# Editing a nanobody against an SCP2 domain

The target is an SCP2 domain-containing protein from Actinomycetota.

Target sequence: MSKWLSQEWLDETRKMAEGQPDRPGASARMQYVVTGAPDGDIEYYWVLENGKILESQLGRLDDAEVTLTTGYDDAMKIQKGELDANAAFMQGKVKVTGNMAKVMSLLPITNSPEYKQLQAEISAITEF

Starting nanobody, numbered sequentially rather than by an antibody scheme: QVQLAESGGGLVQAGGSLRLSCAASGRTDSNFGNGWFRQAPGKERDFVAGIMVATGITYYADSVKGRFTITRDNYKNTLYLQMDSLKPEDTAVYYCKGIFFDRDRNEIIDVWGQGTLVTVSS

Every structure and outcome here is a computational prediction, untested by experiment.

## The CDR loops and the target's helices

The first mutant, Asn34Glu + Gly35Ala + Thr55Gly, leaves predicted affinity about level with the starting design, which remains the template for further edits. Binder position 34 only grazes target Met90 before and after, position 35 loses its faint touch there, and position 55 has no lasting contact in either form.

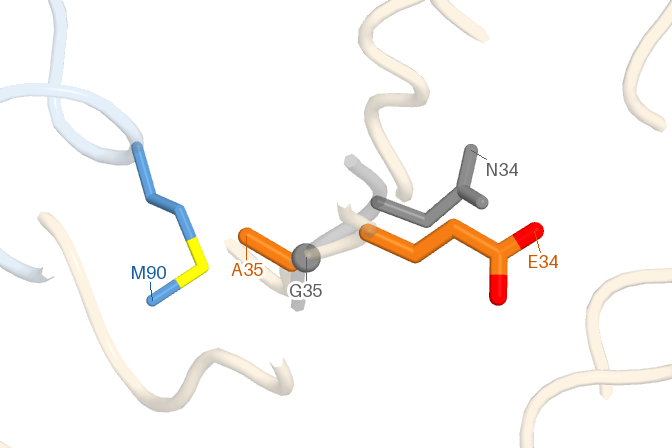
Asn34Glu + Gly35Ala near target Met90, with old side chains in gray, new ones in orange and target residues in blue. Throughout, dashed lines are the polar contacts of just the one model drawn; only those that persist from model to model count as bonds in the text.

Phe101Ile, in CDR3, makes no real difference to predicted affinity and is not kept. Isoleucine rests against target Met100 as the ring did. Nearby, binder Asn106 gains a hydrogen bond to the Met100 backbone while binder Phe32 loses touch with that residue, changes that may offset each other.

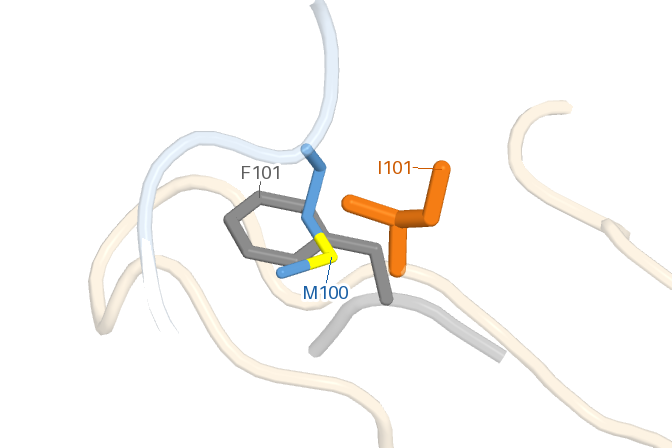
Phe101Ile beside target Met100.

With Ile57Ser in CDR2, predicted affinity again holds steady, and the template stands. Isoleucine lies against target Asn111, whereas the short serine hardly reaches it. A greasy side chain meeting a polar amide apparently contributes little.

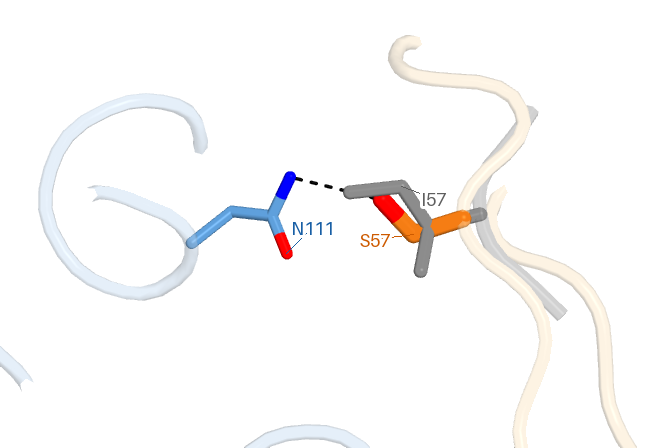
Ile57Ser beside target Asn111.

Ser30Ile + Phe32Ile + Met52Ser brings a predicted loss and is dropped. Binder Phe32 spans target Phe89, Met100, Val103 and Met104, but isoleucine retains only Met104, which the new Ile30 also meets. Binder Met52 covers target Phe89, Met90 and Leu107, while serine just brushes Met90. Thinner hydrophobic coverage is a plausible cause, though no single edit can be blamed.

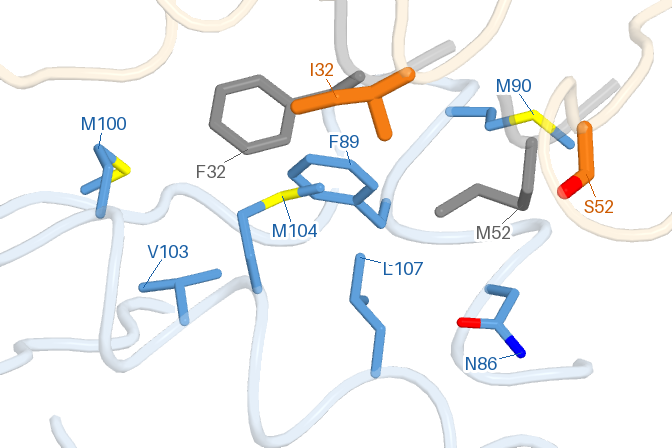
Phe32Ile + Met52Ser among target residues including Phe89, Met90, Met100, Met104 and Leu107.

Predicted affinity is lower for Phe32Leu + Tyr59Leu + Lys97Arg, so the template is unchanged. This mutant cannot be placed reliably on the target, leaving its contacts unknown. Besides altering binder Phe32, it removes Tyr59, which lies along target Asp84, Asn86 and Ala87 and hydrogen-bonds to Asn86 and Asn111. It also replaces binder Lys97, which donates a hydrogen bond to the backbone of target Met90.

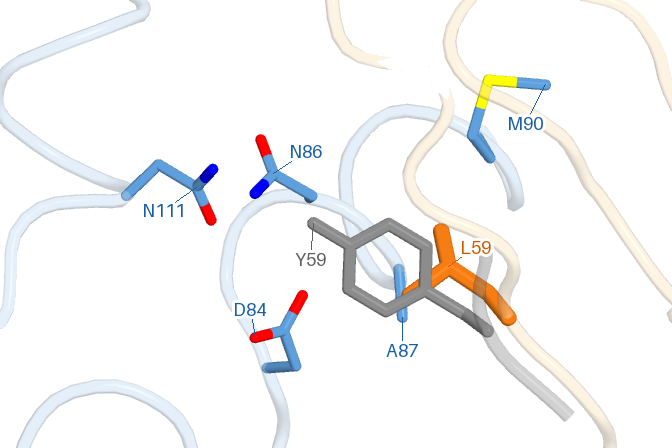
Tyr59Leu with target Asp84, Asn86, Ala87, Met90 and Asn111.

Gly33Thr + Tyr59Val + Phe101Leu is predicted to bind about as well as the template and is set aside. Binder Thr33 settles against target Phe89 and Met90, where glycine only skims Met90. Val59 keeps target Asp84 and Ala87 but cannot make tyrosine's hydrogen bonds, and Leu101 lets go of target Met100. Binder Met52 and Ile108 also lose target Phe89 and Val96, respectively. The new contact at 33 may compensate for what is given up.

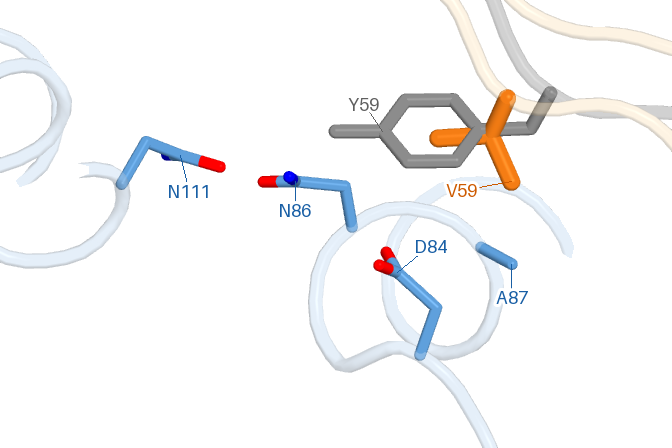
Tyr59Val with target Asp84, Asn86, Ala87 and Asn111.

Asn34Gln + Ile57Thr + Ile108Leu yields neither a predicted gain nor a loss, and is not adopted. Binder Gln34 stays marginal to target Met90, Thr57 adds a hydrogen bond to target Asn111, and Leu108 extends from target Val96 to Phe89 and Met100. Extra contacts do not guarantee higher predicted affinity.

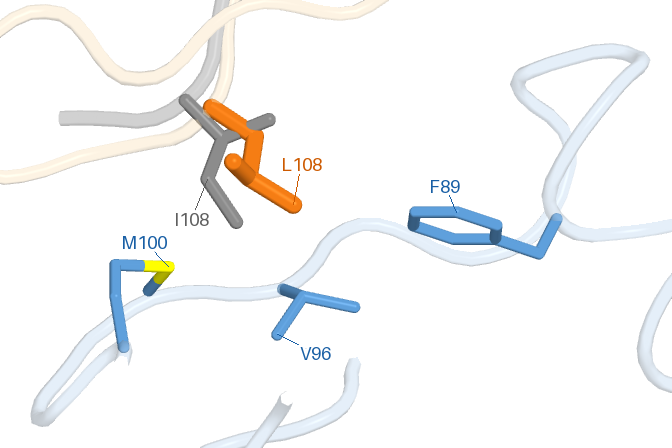
Ile108Leu against target Phe89, Val96 and Met100.

Met52Thr alone lowers predicted affinity and is discarded. No dependable bound arrangement emerges for it. Methionine's long, flexible chain reaches target Phe89, Met90 and Leu107, and a short polar residue probably cannot fill that space. The earlier loss involving Ser52 fits this reading.

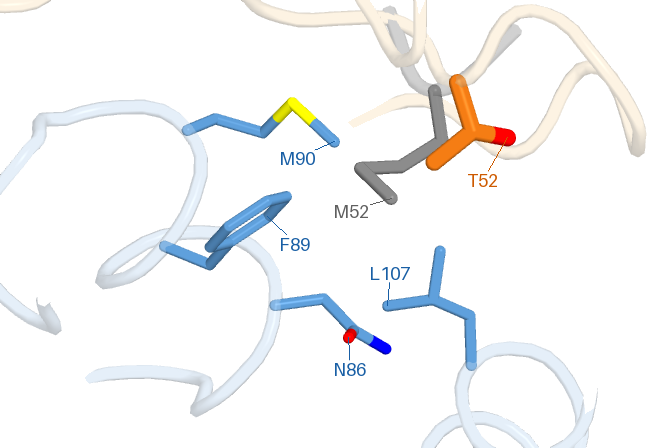
Met52Thr near target Asn86, Phe89, Met90 and Leu107.

## Around target Met100 and Met104

Phe32Ile + Phe101Tyr + Asn106Asp gives a predicted gain and becomes the template. Binder Ile32 again retains only target Met104, but Tyr101 now covers both Met100 and Met104. Binder Asp106, replacing an asparagine with no stable contact, lies against target Met100 and hydrogen-bonds to the backbone of Met100 and Ala101. These residues begin a helix, where free backbone NH groups suit a negatively charged carboxylate. That is an attractive explanation, but this mutant does not separate the three edits.

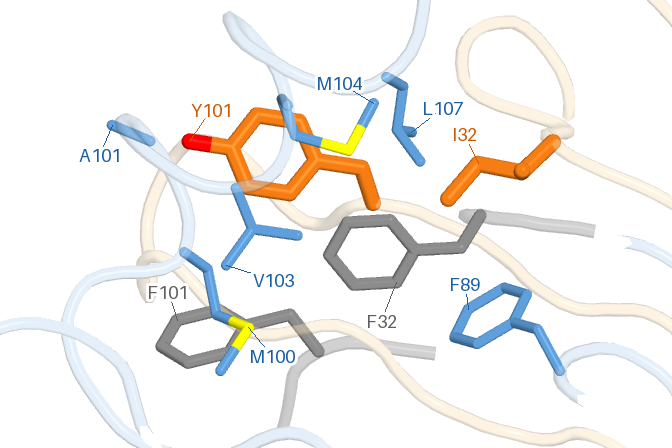
Phe32Ile + Phe101Tyr with target Phe89, Met100, Ala101, Val103, Met104 and Leu107.

Asn34Gly, made on this new template, produces a predicted loss and is not retained here. Both residues have only a glancing contact with target Met90, so the contacts do not explain the result.

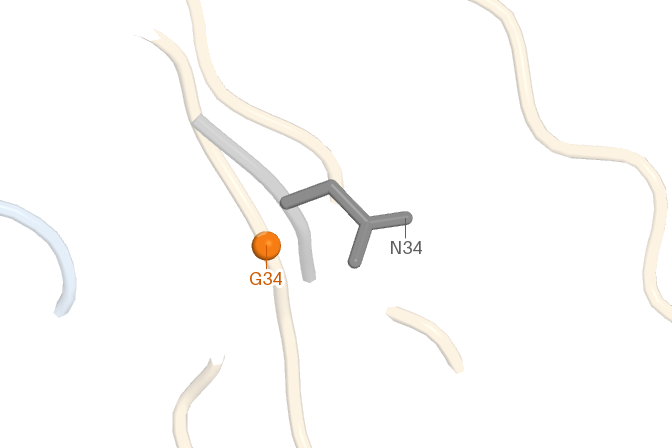
Asn34Gly, with no target residue near enough to be drawn.

For Tyr101Gln + Asp106Ala + Ile108Trp, the predicted loss is large, and the template stays. The mutant has no trustworthy modelled position on the target. It removes the binder's ring over target Met100 and Met104 and its carboxylate at the helix start. It also puts a bulky tryptophan where binder Ile108 now fits against target Phe89 and Met100. Any of these could contribute.

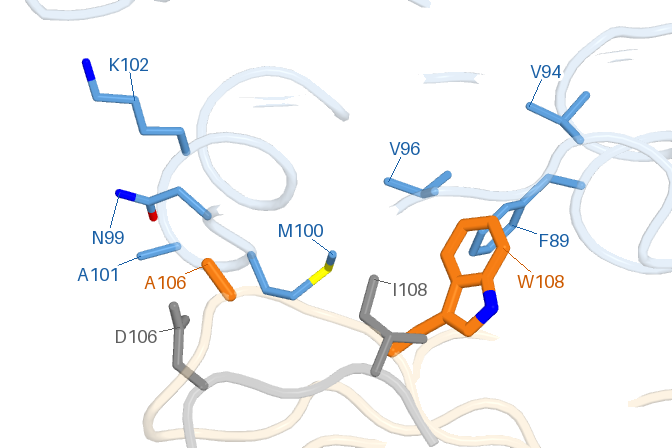
Ile108Trp + Asp106Ala, with the mutant overlaid on the template's pose, near target Phe89, Val96, Asn99, Met100 and Ala101.

Lys97Arg + Tyr101Met + Asp106Val also has lower predicted affinity and is left behind. Binder Arg97 preserves the hydrogen bond to the backbone of target Met90. Binder Met101 keeps target Met100 but loses Met104, and Val106 rests on target Asn99, its side chain unable to hydrogen-bond. Although binder Ile32 picks up target Met100, the CDR3 contacts given up seem to matter more.

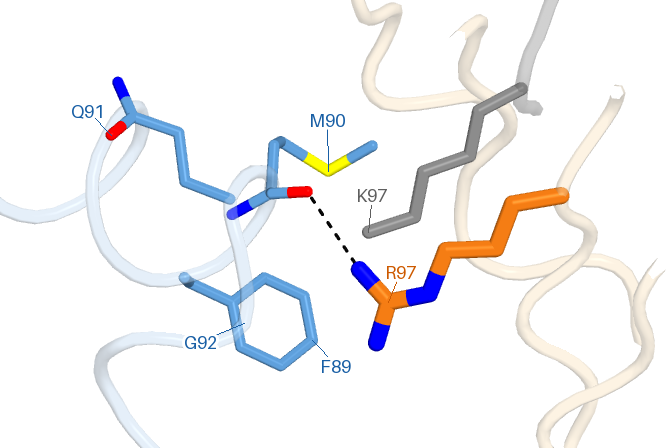
Lys97Arg near target Phe89, Met90, Gln91 and Gly92.

Predicted affinity falls sharply with Ile32Met + Tyr101Leu + Asp106Phe, which is rejected. Binder Met32 only skims target Phe89, Met104 and Leu107, and Leu101 holds Met100 alone. Phe106 trades the backbone hydrogen bonds for faint contact with target Gly98 and Met100. Firm contact with Met104 and the polar grip on the helix disappear together, which may explain the size of the loss.

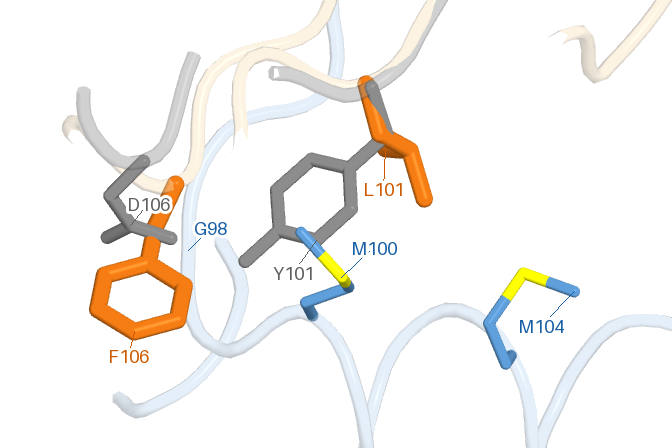
Asp106Phe + Tyr101Leu near target Gly98, Met100 and Met104, with the template overlaid on the mutant's pose.

## Around target Phe89 and Met90

Gly33Met delivers a large predicted gain and is carried into the template. Glycine has no side chain and makes no lasting contact here, whereas methionine nestles against target Phe89 and Met90. The binder's framework residues Phe37 and Phe47 also gain contact with Met90, while its Met52 gives that contact up. The new side chain likely fills a gap and helps bury Met90. Threonine reached the same target residues earlier without a net gain, but it is shorter and came with other edits.

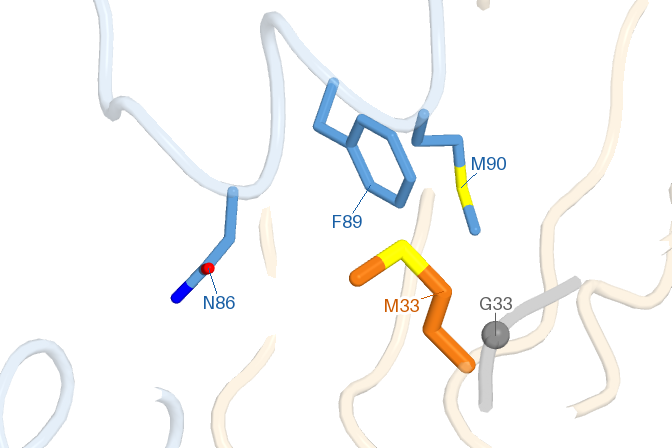
Gly33Met against target Asn86, Phe89 and Met90.

Predicted affinity is higher again with Asn34Gly + Ala54Asp + Ile57Ser, and all three edits join the template. Their own contacts explain little: binder Gly34 still grazes target Met90, Asp54 comes just within reach of target Asn111, and Ser57 loses a faint touch there. Elsewhere, binder Met33 shifts from target Phe89 to Asn86, and binder Lys97 now lies against Met90, suggesting a subtle reseating. Asn34Gly alone was a predicted loss on an earlier template, so either its effect depends on context or its companions outweigh it.

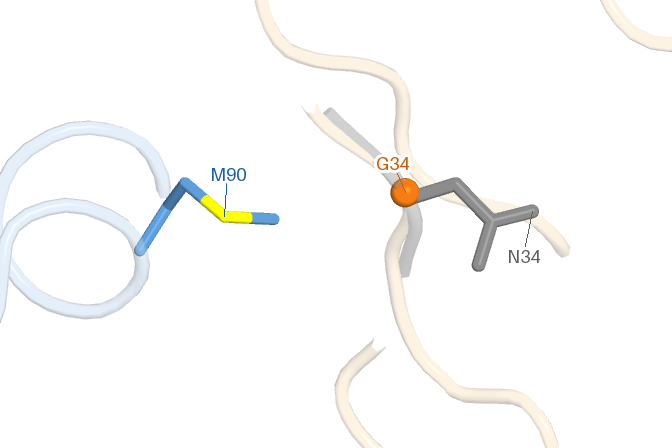
Asn34Gly near target Met90.

## Binder position 101 and its surroundings

Gly35Leu + Tyr101Leu + Ile108Ser causes a steep predicted loss and is not taken forward. Binder Leu35 presses on target Met90, Leu101 moves from Met100 and Met104 to target Ala101, and Ser108 keeps Met100 but loses Phe89. The whole nanobody shifts: its Met52 and Tyr59 gain Met90, its Met33 swaps Asn86 for Phe89, and its Phe37 leaves Met90 and Gln91. Crowding at 35 and weaker CDR3 packing could both be responsible.

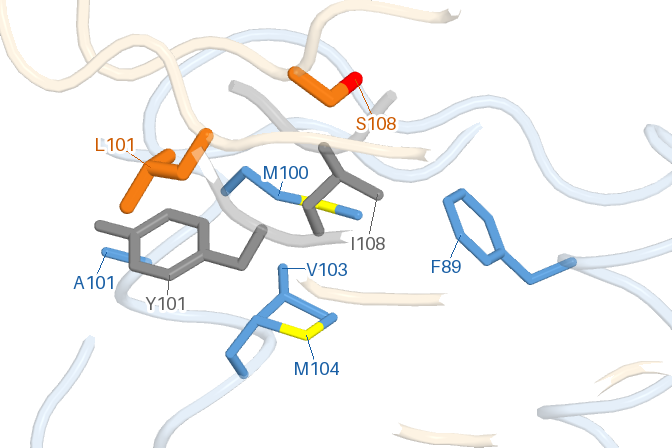
Ile108Ser + Tyr101Leu with target Phe89, Met100, Ala101, Val103 and Met104.

Tyr101Leu by itself is a predicted loss, so tyrosine stays. Leucine keeps target Met100 but not Met104, and binder Asp106 loses its hydrogen bond to the backbone of target Ala101. Binder Met33 regains target Phe89, evidently without making up the difference.

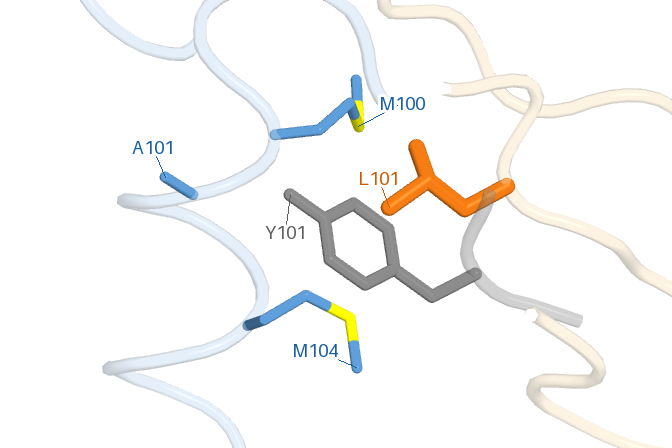
Tyr101Leu with target Met100, Ala101 and Met104.

Tyr101Ile likewise leaves predicted affinity lower and is not kept. Isoleucine reaches both target Met100 and Met104, binder Ile32 and Met33 gain target Phe89, and binder Met52 gains Asn111. Yet the bond from binder Asp106 to target Ala101 is lost again, suggesting that tyrosine helps position the aspartate. This would fit the tolerance of isoleucine and leucine at 101 in the starting design, which had neither Tyr101 nor Asp106.

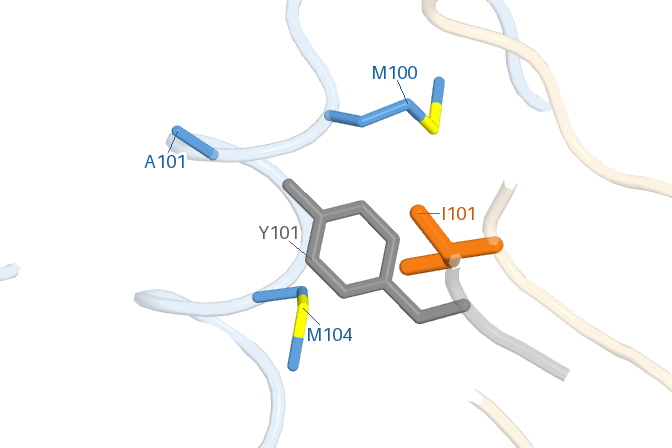
Tyr101Ile with target Met100, Ala101 and Met104.

## What this target wants from a binder

The best design carries Phe32Ile + Gly33Met + Asn34Gly + Ala54Asp + Ile57Ser + Phe101Tyr + Asn106Asp. Its predicted affinity is far higher than the starting design's, and its interface is modelled with confidence.

Final sequence: QVQLAESGGGLVQAGGSLRLSCAASGRTDSNIMGGWFRQAPGKERDFVAGIMVDTGSTYYADSVKGRFTITRDNYKNTLYLQMDSLKPEDTAVYYCKGIFYDRDRDEIIDVWGQGTLVTVSS

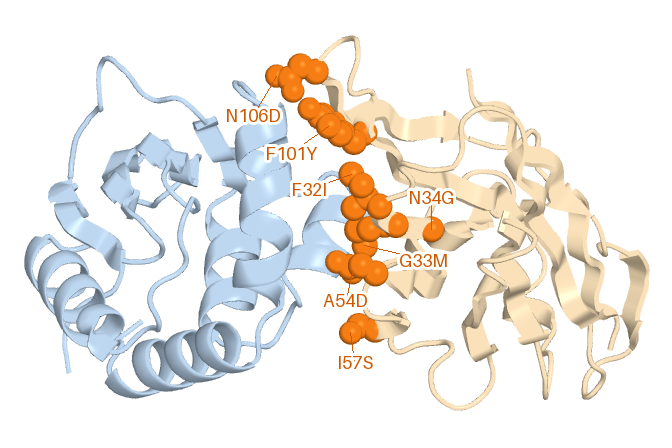
The final complex, with the target in pale blue, the binder in pale orange and side chains that differ from the start as orange spheres.

The predictions favor hydrophobic enclosure of target Met90 and its neighbor Phe89. Methionine at binder position 33 is the clearest single gain. Binder Phe37 and Phe47 cover target Met90 and Gln91, Ile99 meets Phe89 and Met90, and Lys97 hydrogen-bonds to the Met90 backbone.

At target Met100, Ala101 and Met104, the predictions favor an aromatic ring paired with a hydrogen-bond acceptor: binder Tyr101 over the methionines and Asp106 at the helix backbone. Medium-sized hydrophobic residues, binder Ile32 and Ile108, complete this patch. Binder Met52 and Tyr59 meet target Asn86, although valine at 59 was tolerated in one combination, and position 57 accepts small polar residues.

The predictions argue against a short polar residue at binder position 52 and against an aliphatic replacement for Tyr101 once Asp106 is present. Nonpolar replacements for Asp106, leucine at 35, tryptophan or serine at 108 and arginine at 97 also warrant caution, though each appeared only alongside other edits in mutants with lower predicted affinity.